# Shaping a minibinder against bacterial 5'-nucleotidase

A glutamate on a short helix marks this site on bacterial 5'-nucleotidase, its long acidic side chain standing among small glycines and alanines. An 87-residue minibinder lays its sheet across that helix and pairs with a neighbouring target strand.

Target: MENNMKKYILFDLDGTLTEPKEGITKSVQYALDSIGIHEPDLNNLIKFIGPPLEVSFKEYYGLNDADTKEAVKRYRERYKDVGIFENSIYDGVTDMLDALKKQGAELALATSKPDIFAERIVDEYGMRPYLDVVAGGKINGSCVKADVIREAFEKLGIGEDDKKKVIMVGDREHDIIGANECGIESVGVYFGYAAPGELEAAGATYIVSSMGELKQLLLELSSEAQEEEGQR

Starting binder: MSTYRRLRLVRQEILTAADGDTYRVNVQKFLDDDDDDDDPEYLAVGRNLDTKEIEFFGLYDDPDDYSIDDDGDYTEEDIEDWLRRRR

Predicted starting complex, target first:
């Protein structure tokens, strides 16, 4: 087996490190109500967790550009002060991040969520001490996963030759597809919001079903045993 | 013993089914141990690009054996159970 040591670990946020269902779905519901669309079943809004808001409003509700812009504005009205904290950190996340840091891994967020919101979540739920970089979507710019991953590369100093040492962790196909576009391997996690088969169909390199399995895998991949030369 | 599934993308294809629908299909090889000679080595899964739905095409010993027009020998539940057991 080839040594596949990972020095850089990039994480998605929503559905990977945090459980954002309440805040996101209620803020989407608020936005839809404000433009005259009544959607009382929050379970019909789970599909909004992951993709960019604008894409989801257009795809699932057929909104024109003007209504989409209004819906995004209304979503953010509720999200910025209420929805953002209708959230929780998954059990075991800080223990995993701490263990990986102690092995010498460099850790980053690479999230489509706007960076201004992601930074607040990182602080609120105690993840800041473990993260070397936070890369997120831009409220007036790109929220595309590949662009956010490239931002993480720039901030971590990852060059083309370093990509074999990088792995992206996410719960949706966009995370896997974004990793593939950037030339890095991925871990798909099924404890978030992927549909059955979604992560396989996107071409995930590794697949786990629990935070415990994720921690074990990442510790194995980032093991210091990867270098056998010289210094000893 | 691995607690995860390691997969290598062997092939990605865009195929048109007999009913006219188009699929992005990934054929992936399981790279972990080979403790059981009876286990299939390849998984074919696709996204229907017209409906956006995920389709399990099945588990195979040969990456060329899958068909987007065939029901295969496994149900989606069977495949998920098998994947769970390989952890």
């Amino acid at each position: 087996m080839e040594n596949n040591m990972k020095k850089y670990i990039l994480f998605d946020l929503d559905g990977t490190l945090t459980e954002p269902k309440e805040g996101i779905t209620k803020s989407v519901q608020y936005a839809l109500d404000s433009i005259g669309i009544h959607e009382p079943d929050l379970n019909n809004l789970i599909k909004f967790i992951g993709p960019p808001l604008e894409v989801s409003f257009k795809e699932y509700y057929g909104l024109n550009d003007a209504d989409t812009k209004e819906a995004v504005k209304r979503y953010r009205e509720r999200y910025k002060d209420v929805g953002i904290f209708e959230n929780s950190i998954y059990d075991g996340v800080t223990d995993m991040l701490d263990a990986l840091k102690k092995q010498g891994a460099e850790l980053a967020l690479a999230t489509s969520k706007p960076d201004i919101f992601a930074e607040r979540i990182v602080d609120e739920y105690g993840m800041r001490p473990y993260l070397d970089v936070v890369a997120g979507g831009k409220i007036n710019g790109s929220c595309v996963k590949a662009d956010v991953i490239r931002e993480a590369f720039e901030k971590l100093g990852i060059g083309e030759d370093d990509k074999k040492k990088v792995i992206m962790v996410g719960d949706r196909e966009h995370d896997i597809i974004g990793a593939n576009e950037c030339g890095i391997e991925s871990v798909g996690v099924y404890f978030g919001y992927a549909a059955p088969g979604e992560l396989e169909a996107a071409g995930a390199t590794y697949i786990v079903s629990s935070m415990g399995e994720l921690k074990q895998l990442l510790l194995e991949l980032s093991s210091e045993a990867q270098e056998e030369e010289g210094q000893r | 013993m691995s607690t995860y599934r390691r997969l290598r993308l062997v092939r990605q294809e865009i195929l048109t089914a007999a009913d006219g629908d188009t699929y992005r299909v990934n054929v992936q090889k399981f790279l972990d141990d080979d403790d059981d000679d009876d286990d299939p080595e390849y998984l074919a899964v696709g996204r229907n690009l017209d409906t956006k739905e995920i389709e399990f095409f099945g588990l195979y010993d040969d990456p060329d054996d899958y068909s987007i027009d065939d029901d295969g020998d496994y149900t989606e539940e069977d495949i998920e159970d098998w994947l769970r057991r390989r952890r």

All structures and binding outcomes here are computed predictions, untested by experiment. Each mutant is built on, and compared with, the best binder so far, called the working design. Residues numbered above 170, including that glutamate, Glu200, are the target's; the rest are the binder's.

## The sheet and its edges

The first mutant combines p.Thr3Arg and p.Ile54Tyr. Thr3, in the N-terminal loop, hydrogen-bonds to Gln216, while Ile54, on strand 4, rests against Gly197 and Glu198. Due to these changes, the predicted interaction is undermined. The binder has no reliable placement; either larger side chain might crowd the interface.

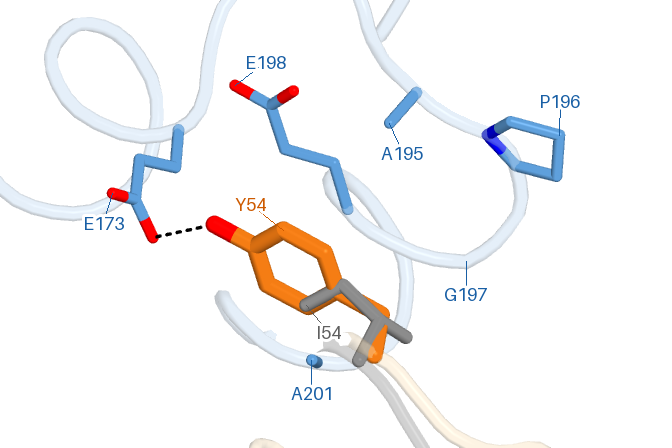
p.Ile54Tyr near the target's Gly197 and Glu198, with the old side chain gray, the new one orange and target residues blue. The close-ups each come from a single predicted structure, whose polar contacts are dashed; the text follows the consensus of the predictions, so the two can differ.

Next comes p.Gln28Arg, on strand 2, where glutamine touches Gly203 and hydrogen-bonds to the Ala204 backbone. This mutant is predicted to underperform the working design. Its position is uncertain, and a flexible, charged side chain may suit this stretch of backbone poorly.

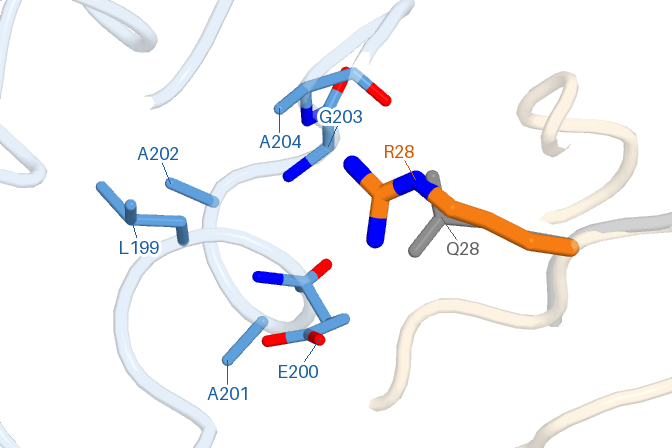
p.Gln28Arg, overlaid on the earlier pose, near Gly203 and Ala204.

The same change is then paired with p.Arg47Tyr, on strand 3, where arginine forms a salt bridge with Glu173. With both in place, the modelled binder appears to fall far below the working design. No dependable pose emerges. The drop exceeds that with Arg28 alone, suggesting that Tyr47 adds a cost.

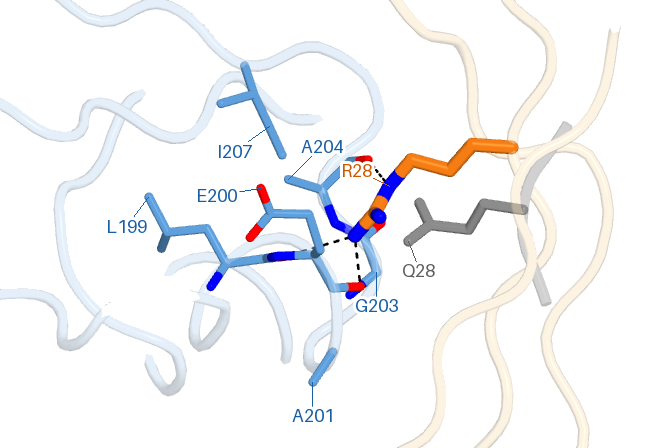
p.Gln28Arg near Glu200, Gly203 and Ala204.

Another mutant joins p.Arg47Tyr to p.Leu43Val, also on strand 3, where leucine leans on Glu200. The pair is expected to weaken the complex. Docking is again uncertain; a rigid ring may fit badly at 47, though the two effects are not separated.

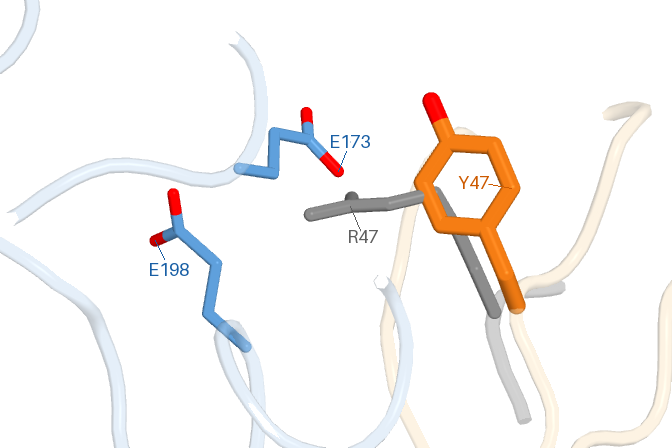
p.Arg47Tyr, overlaid on the earlier pose, near Glu173 and Glu198.

## Over the Gly197–Ala201 helix

The change p.Val45Asn replaces a strand 3 valine that covers Gly197, Glu200 and Ala201. What follows for predicted binding is impairment. The model cannot place the binder firmly, perhaps because a polar amide would be buried where valine supplies a nonpolar surface.

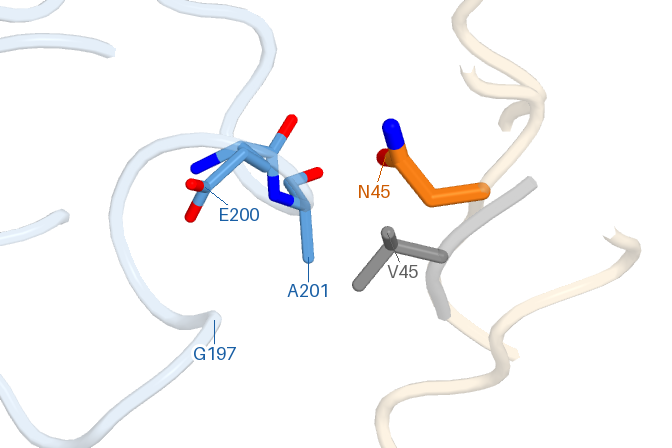
p.Val45Asn near Gly197, Glu200 and Ala201.

Now p.Leu31Arg accompanies p.Phe56Asn. Leu31 lies in a loop without lasting target contact; Phe56, on strand 4, covers Pro196 and Gly197. The predicted interaction is undisturbed. Neither new residue holds on to the target, but Leu7 and Asn26 pick up contacts with Glu200, possibly compensating. Neither change is kept.

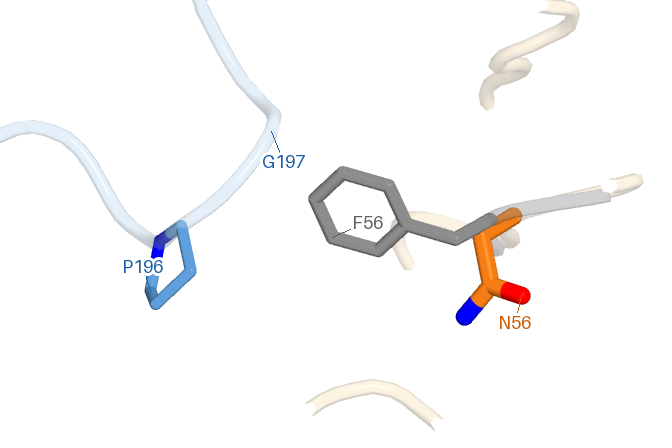
p.Phe56Asn near Pro196 and Gly197.

On strand 2, p.Asn26Asp alters a residue that touches Ala201 and hydrogen-bonds to its backbone. The computed mutant underperforms the working design and lacks a settled pose. Asparagine's side chain can donate hydrogen bonds to backbone carbonyls, whereas aspartate's cannot and probably brings unwelcome charge to an acidic site.

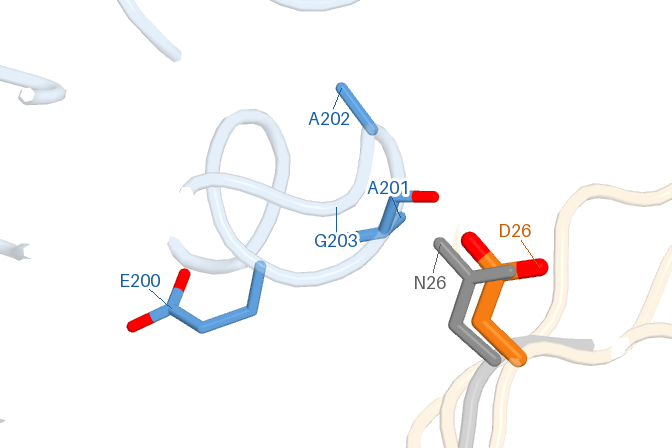
p.Asn26Asp near Glu200 and Ala201.

That asparagine changes again in p.Asn26Leu, together with p.Gly46Trp, where a strand 3 glycine only grazes Ala201. With these in place, the binder appears, in prediction, to trail the working design. Its placement is unresolved. Losing the amide or adding tryptophan's bulk could each be responsible.

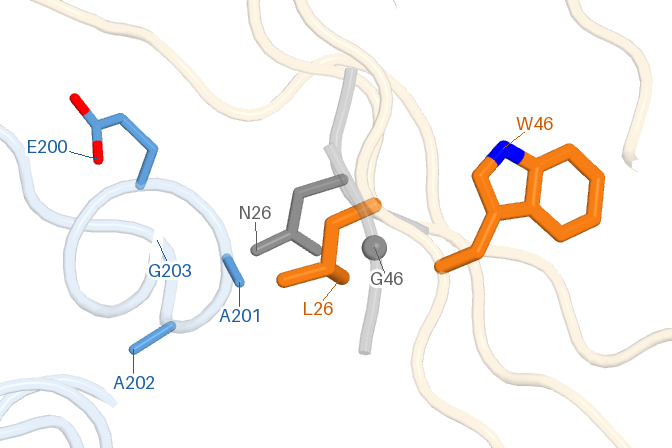
p.Asn26Leu and p.Gly46Trp near Glu200, Ala201 and Gly203.

With p.Gln28Tyr we return to the glutamine beside Gly203 and Ala204. This change is expected to strengthen the complex greatly, and it enters the working design. Tyr28 hydrogen-bonds to the backbones of Glu200 and Ala204 and lies against both residues and Ile207. A rigid ring with a hydroxyl likely combines packing and hydrogen bonding better than glutamine or arginine does.

The pose shifts too. Leu7 takes over backbone pairing with Ile207 from Arg5, Arg6 reaches Val208 and Glu213, and Tyr4 leaves Tyr206 and Leu217.

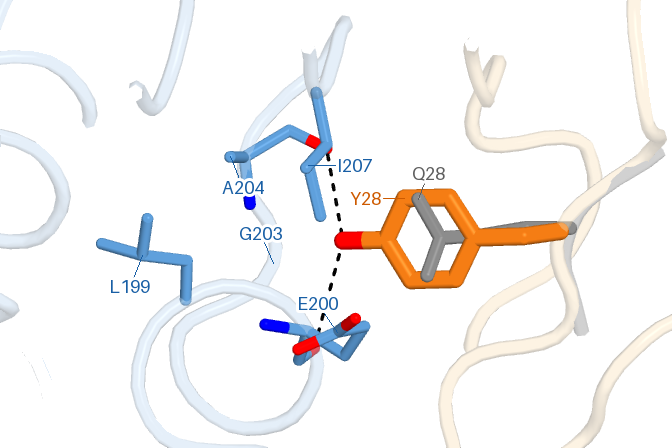
p.Gln28Tyr near Glu200, Ala204 and Ile207, with the old binder overlaid on the new pose.

## The N-terminal loop and strand pairing

The change p.Arg6Phe removes a loop arginine that touches Val208 and Glu213 and forms a salt bridge with Glu220. No net effect on predicted binding follows. Phe6 retains Val208 and Glu213 and adds Gln216 and Leu217, so packing may offset the lost charge pairing. Arg6 stays.

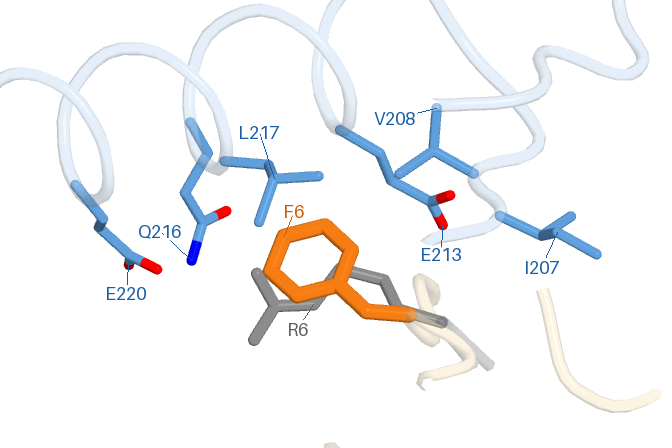
p.Arg6Phe near Val208, Glu213, Gln216, Leu217 and Glu220.

Nearby, p.Tyr4Met replaces a ring now resting on Ser209. The modelled interaction is essentially undisturbed. Met4 finds no steady partner, while Glu80 meets Pro196. Tyrosine seems to contribute little in this pose, but it stays.

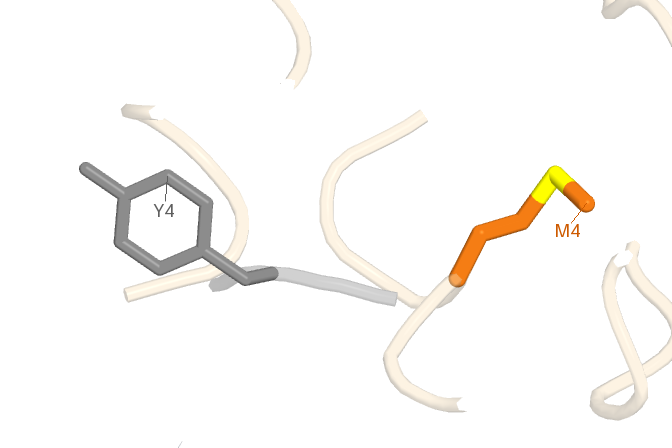
p.Tyr4Met, with the old binder overlaid on the new pose and no target residue close enough to draw.

The next mutant carries p.Leu7Met and p.Leu43Val. Leu7, on strand 1, touches Glu200 and Ile207 and pairs with the latter's backbone; Leu43 now just brushes Glu200. This binder is predicted to outperform the working design and replaces it. Met7 keeps leucine's contacts, Val43 has no steady ones, and Val45 loses Ala201. Tyr4 gains a hydrogen bond to Glu200, so the benefit may be indirect.

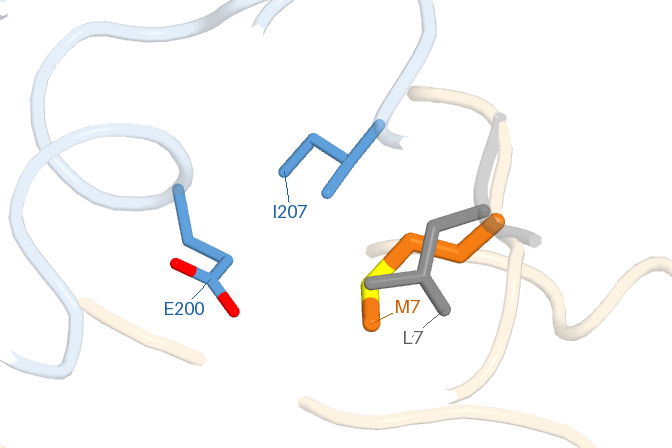
p.Leu7Met near Glu200 and Ile207.

## Around Glu200 and Pro196

Here p.Asn26His is combined with p.Phe56Arg. Asn26 now hydrogen-bonds to the Glu200 and Ala201 backbones, and Phe56 touches Gly197. With both changes in place, the modelled binder appears to fall far short of the working design. His26 preserves those bonds and adds packing, but Arg56 disengages, Tyr4 loses its bond to Glu200, and Ile54 leaves Glu198. Extra contacts at one position evidently need not improve the whole, and neither change can be blamed alone.

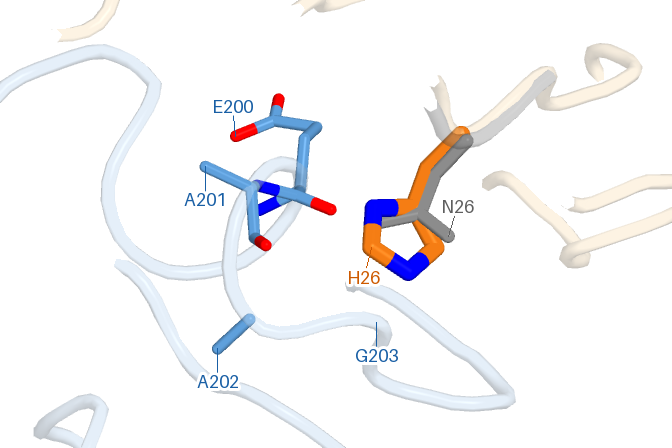
p.Asn26His near Glu200, Ala201 and Gly203.

The reversal p.Met7Leu concerns the methionine against Glu200 and Ile207. It is expected to leave the complex about as strong. Leucine makes the same contacts, including the backbone pairing, which hints that the earlier gain owes more to Val43. Met7 remains.

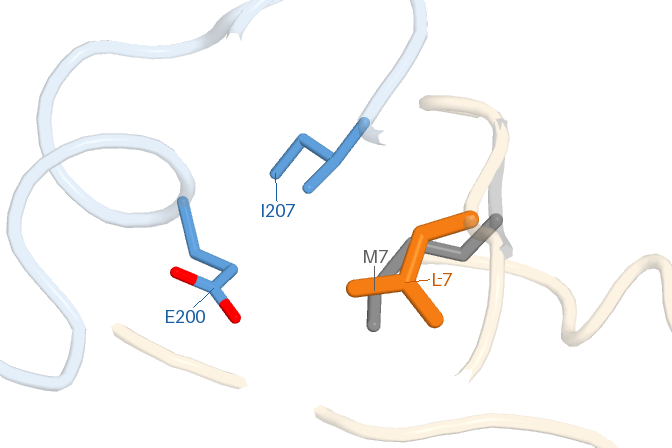
p.Met7Leu near Glu200 and Ile207.

The change p.Val45Ala shortens the valine resting on Glu200. Impairment of predicted binding follows. Alanine still reaches Glu200, so contacts alone do not explain the loss. Valine may fill the space better, and its branched side chain also favors a strand.

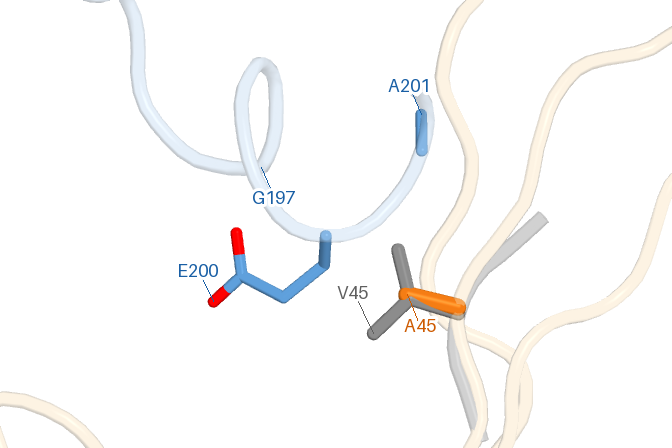
p.Val45Ala near Gly197, Glu200 and Ala201.

Next, p.Tyr4Trp comes with p.Arg11Lys. Tyr4 by now touches Tyr190, Ile207 and Ser209, hydrogen-bonding to Glu200 and, through backbone, to Ser209. Arg11, on strand 1, has no persistent target contact. Due to the pair, the predicted interaction is reinforced, and both are carried forward. Trp4 keeps the hydrogen bonds and lies against Tyr190, Pro196 and Glu200, while Lys11 stays unengaged. The broader ring is a plausible cause, though it is not tested alone.

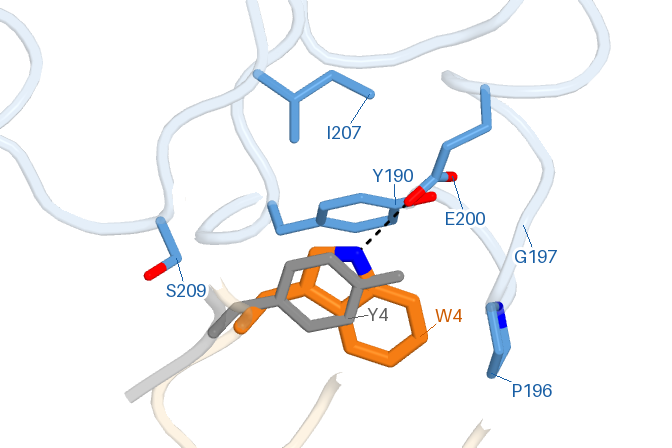
p.Tyr4Trp near Tyr190, Pro196, Glu200 and Ser209.

The change p.Arg47Ala removes the arginine paired with Glu173. The mutant is predicted to perform like the working design. Ala47 only skims Ala201, and Met1 gains contact with Ala195 and Pro196. The salt bridge seems dispensable here, so the earlier trouble with Tyr47 may reflect bulk more than lost charge. Arg47 stays.

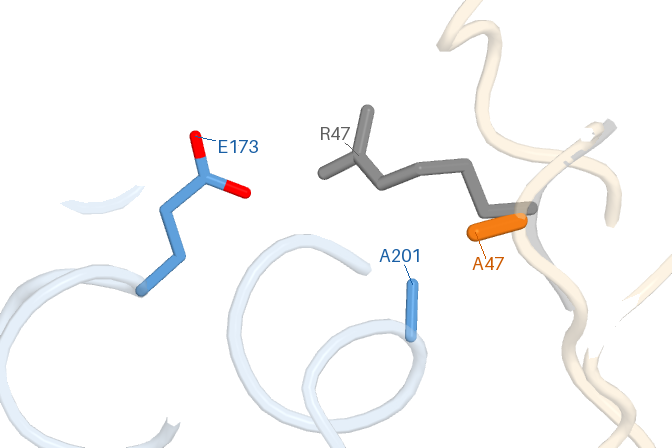
p.Arg47Ala near Glu173 and Ala201.

## The whole interface

The best design carries p.Tyr4Trp, p.Leu7Met, p.Arg11Lys, p.Gln28Tyr and p.Leu43Val. Its interface is modelled with confidence, and its predicted binding is far better than the starting binder's.

Final binder: MSTWRRMRLVKQEILTAADGDTYRVNVYKFLDDDDDDDDPEYVAVGRNLDTKEIEFFGLYDDPDDYSIDDDGDYTEEDIEDWLRRRR

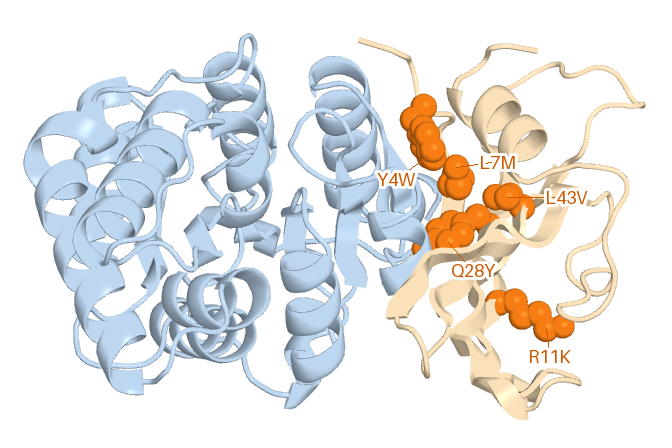
The final complex, with the target pale blue, the binder pale orange and side chains that differ from the start as orange spheres.

The predictions favor a binder that surrounds Glu200 and hydrogen-bonds to the backbone around it. The clearest preference is for tyrosine at binder position 28, supported by asparagine at 26 and nonpolar, branched valine at 45. Methionine or leucine serves at 7, where the backbone pairs with Ile207, and Leu9 extends the pairing to Thr205. Tryptophan at 4 and valine at 43 belong to favored combinations, while Ile54 and Phe56 cover the surface around Gly197.

Salt bridges from positions 6 and 47 appear optional. The predictions argue against arginine at 28, aspartate at 26, asparagine or alanine at 45, and probably tyrosine at 47. Bulkier residues at 46 and 54, and His26 with Arg56, also call for caution, though that evidence comes only from paired changes.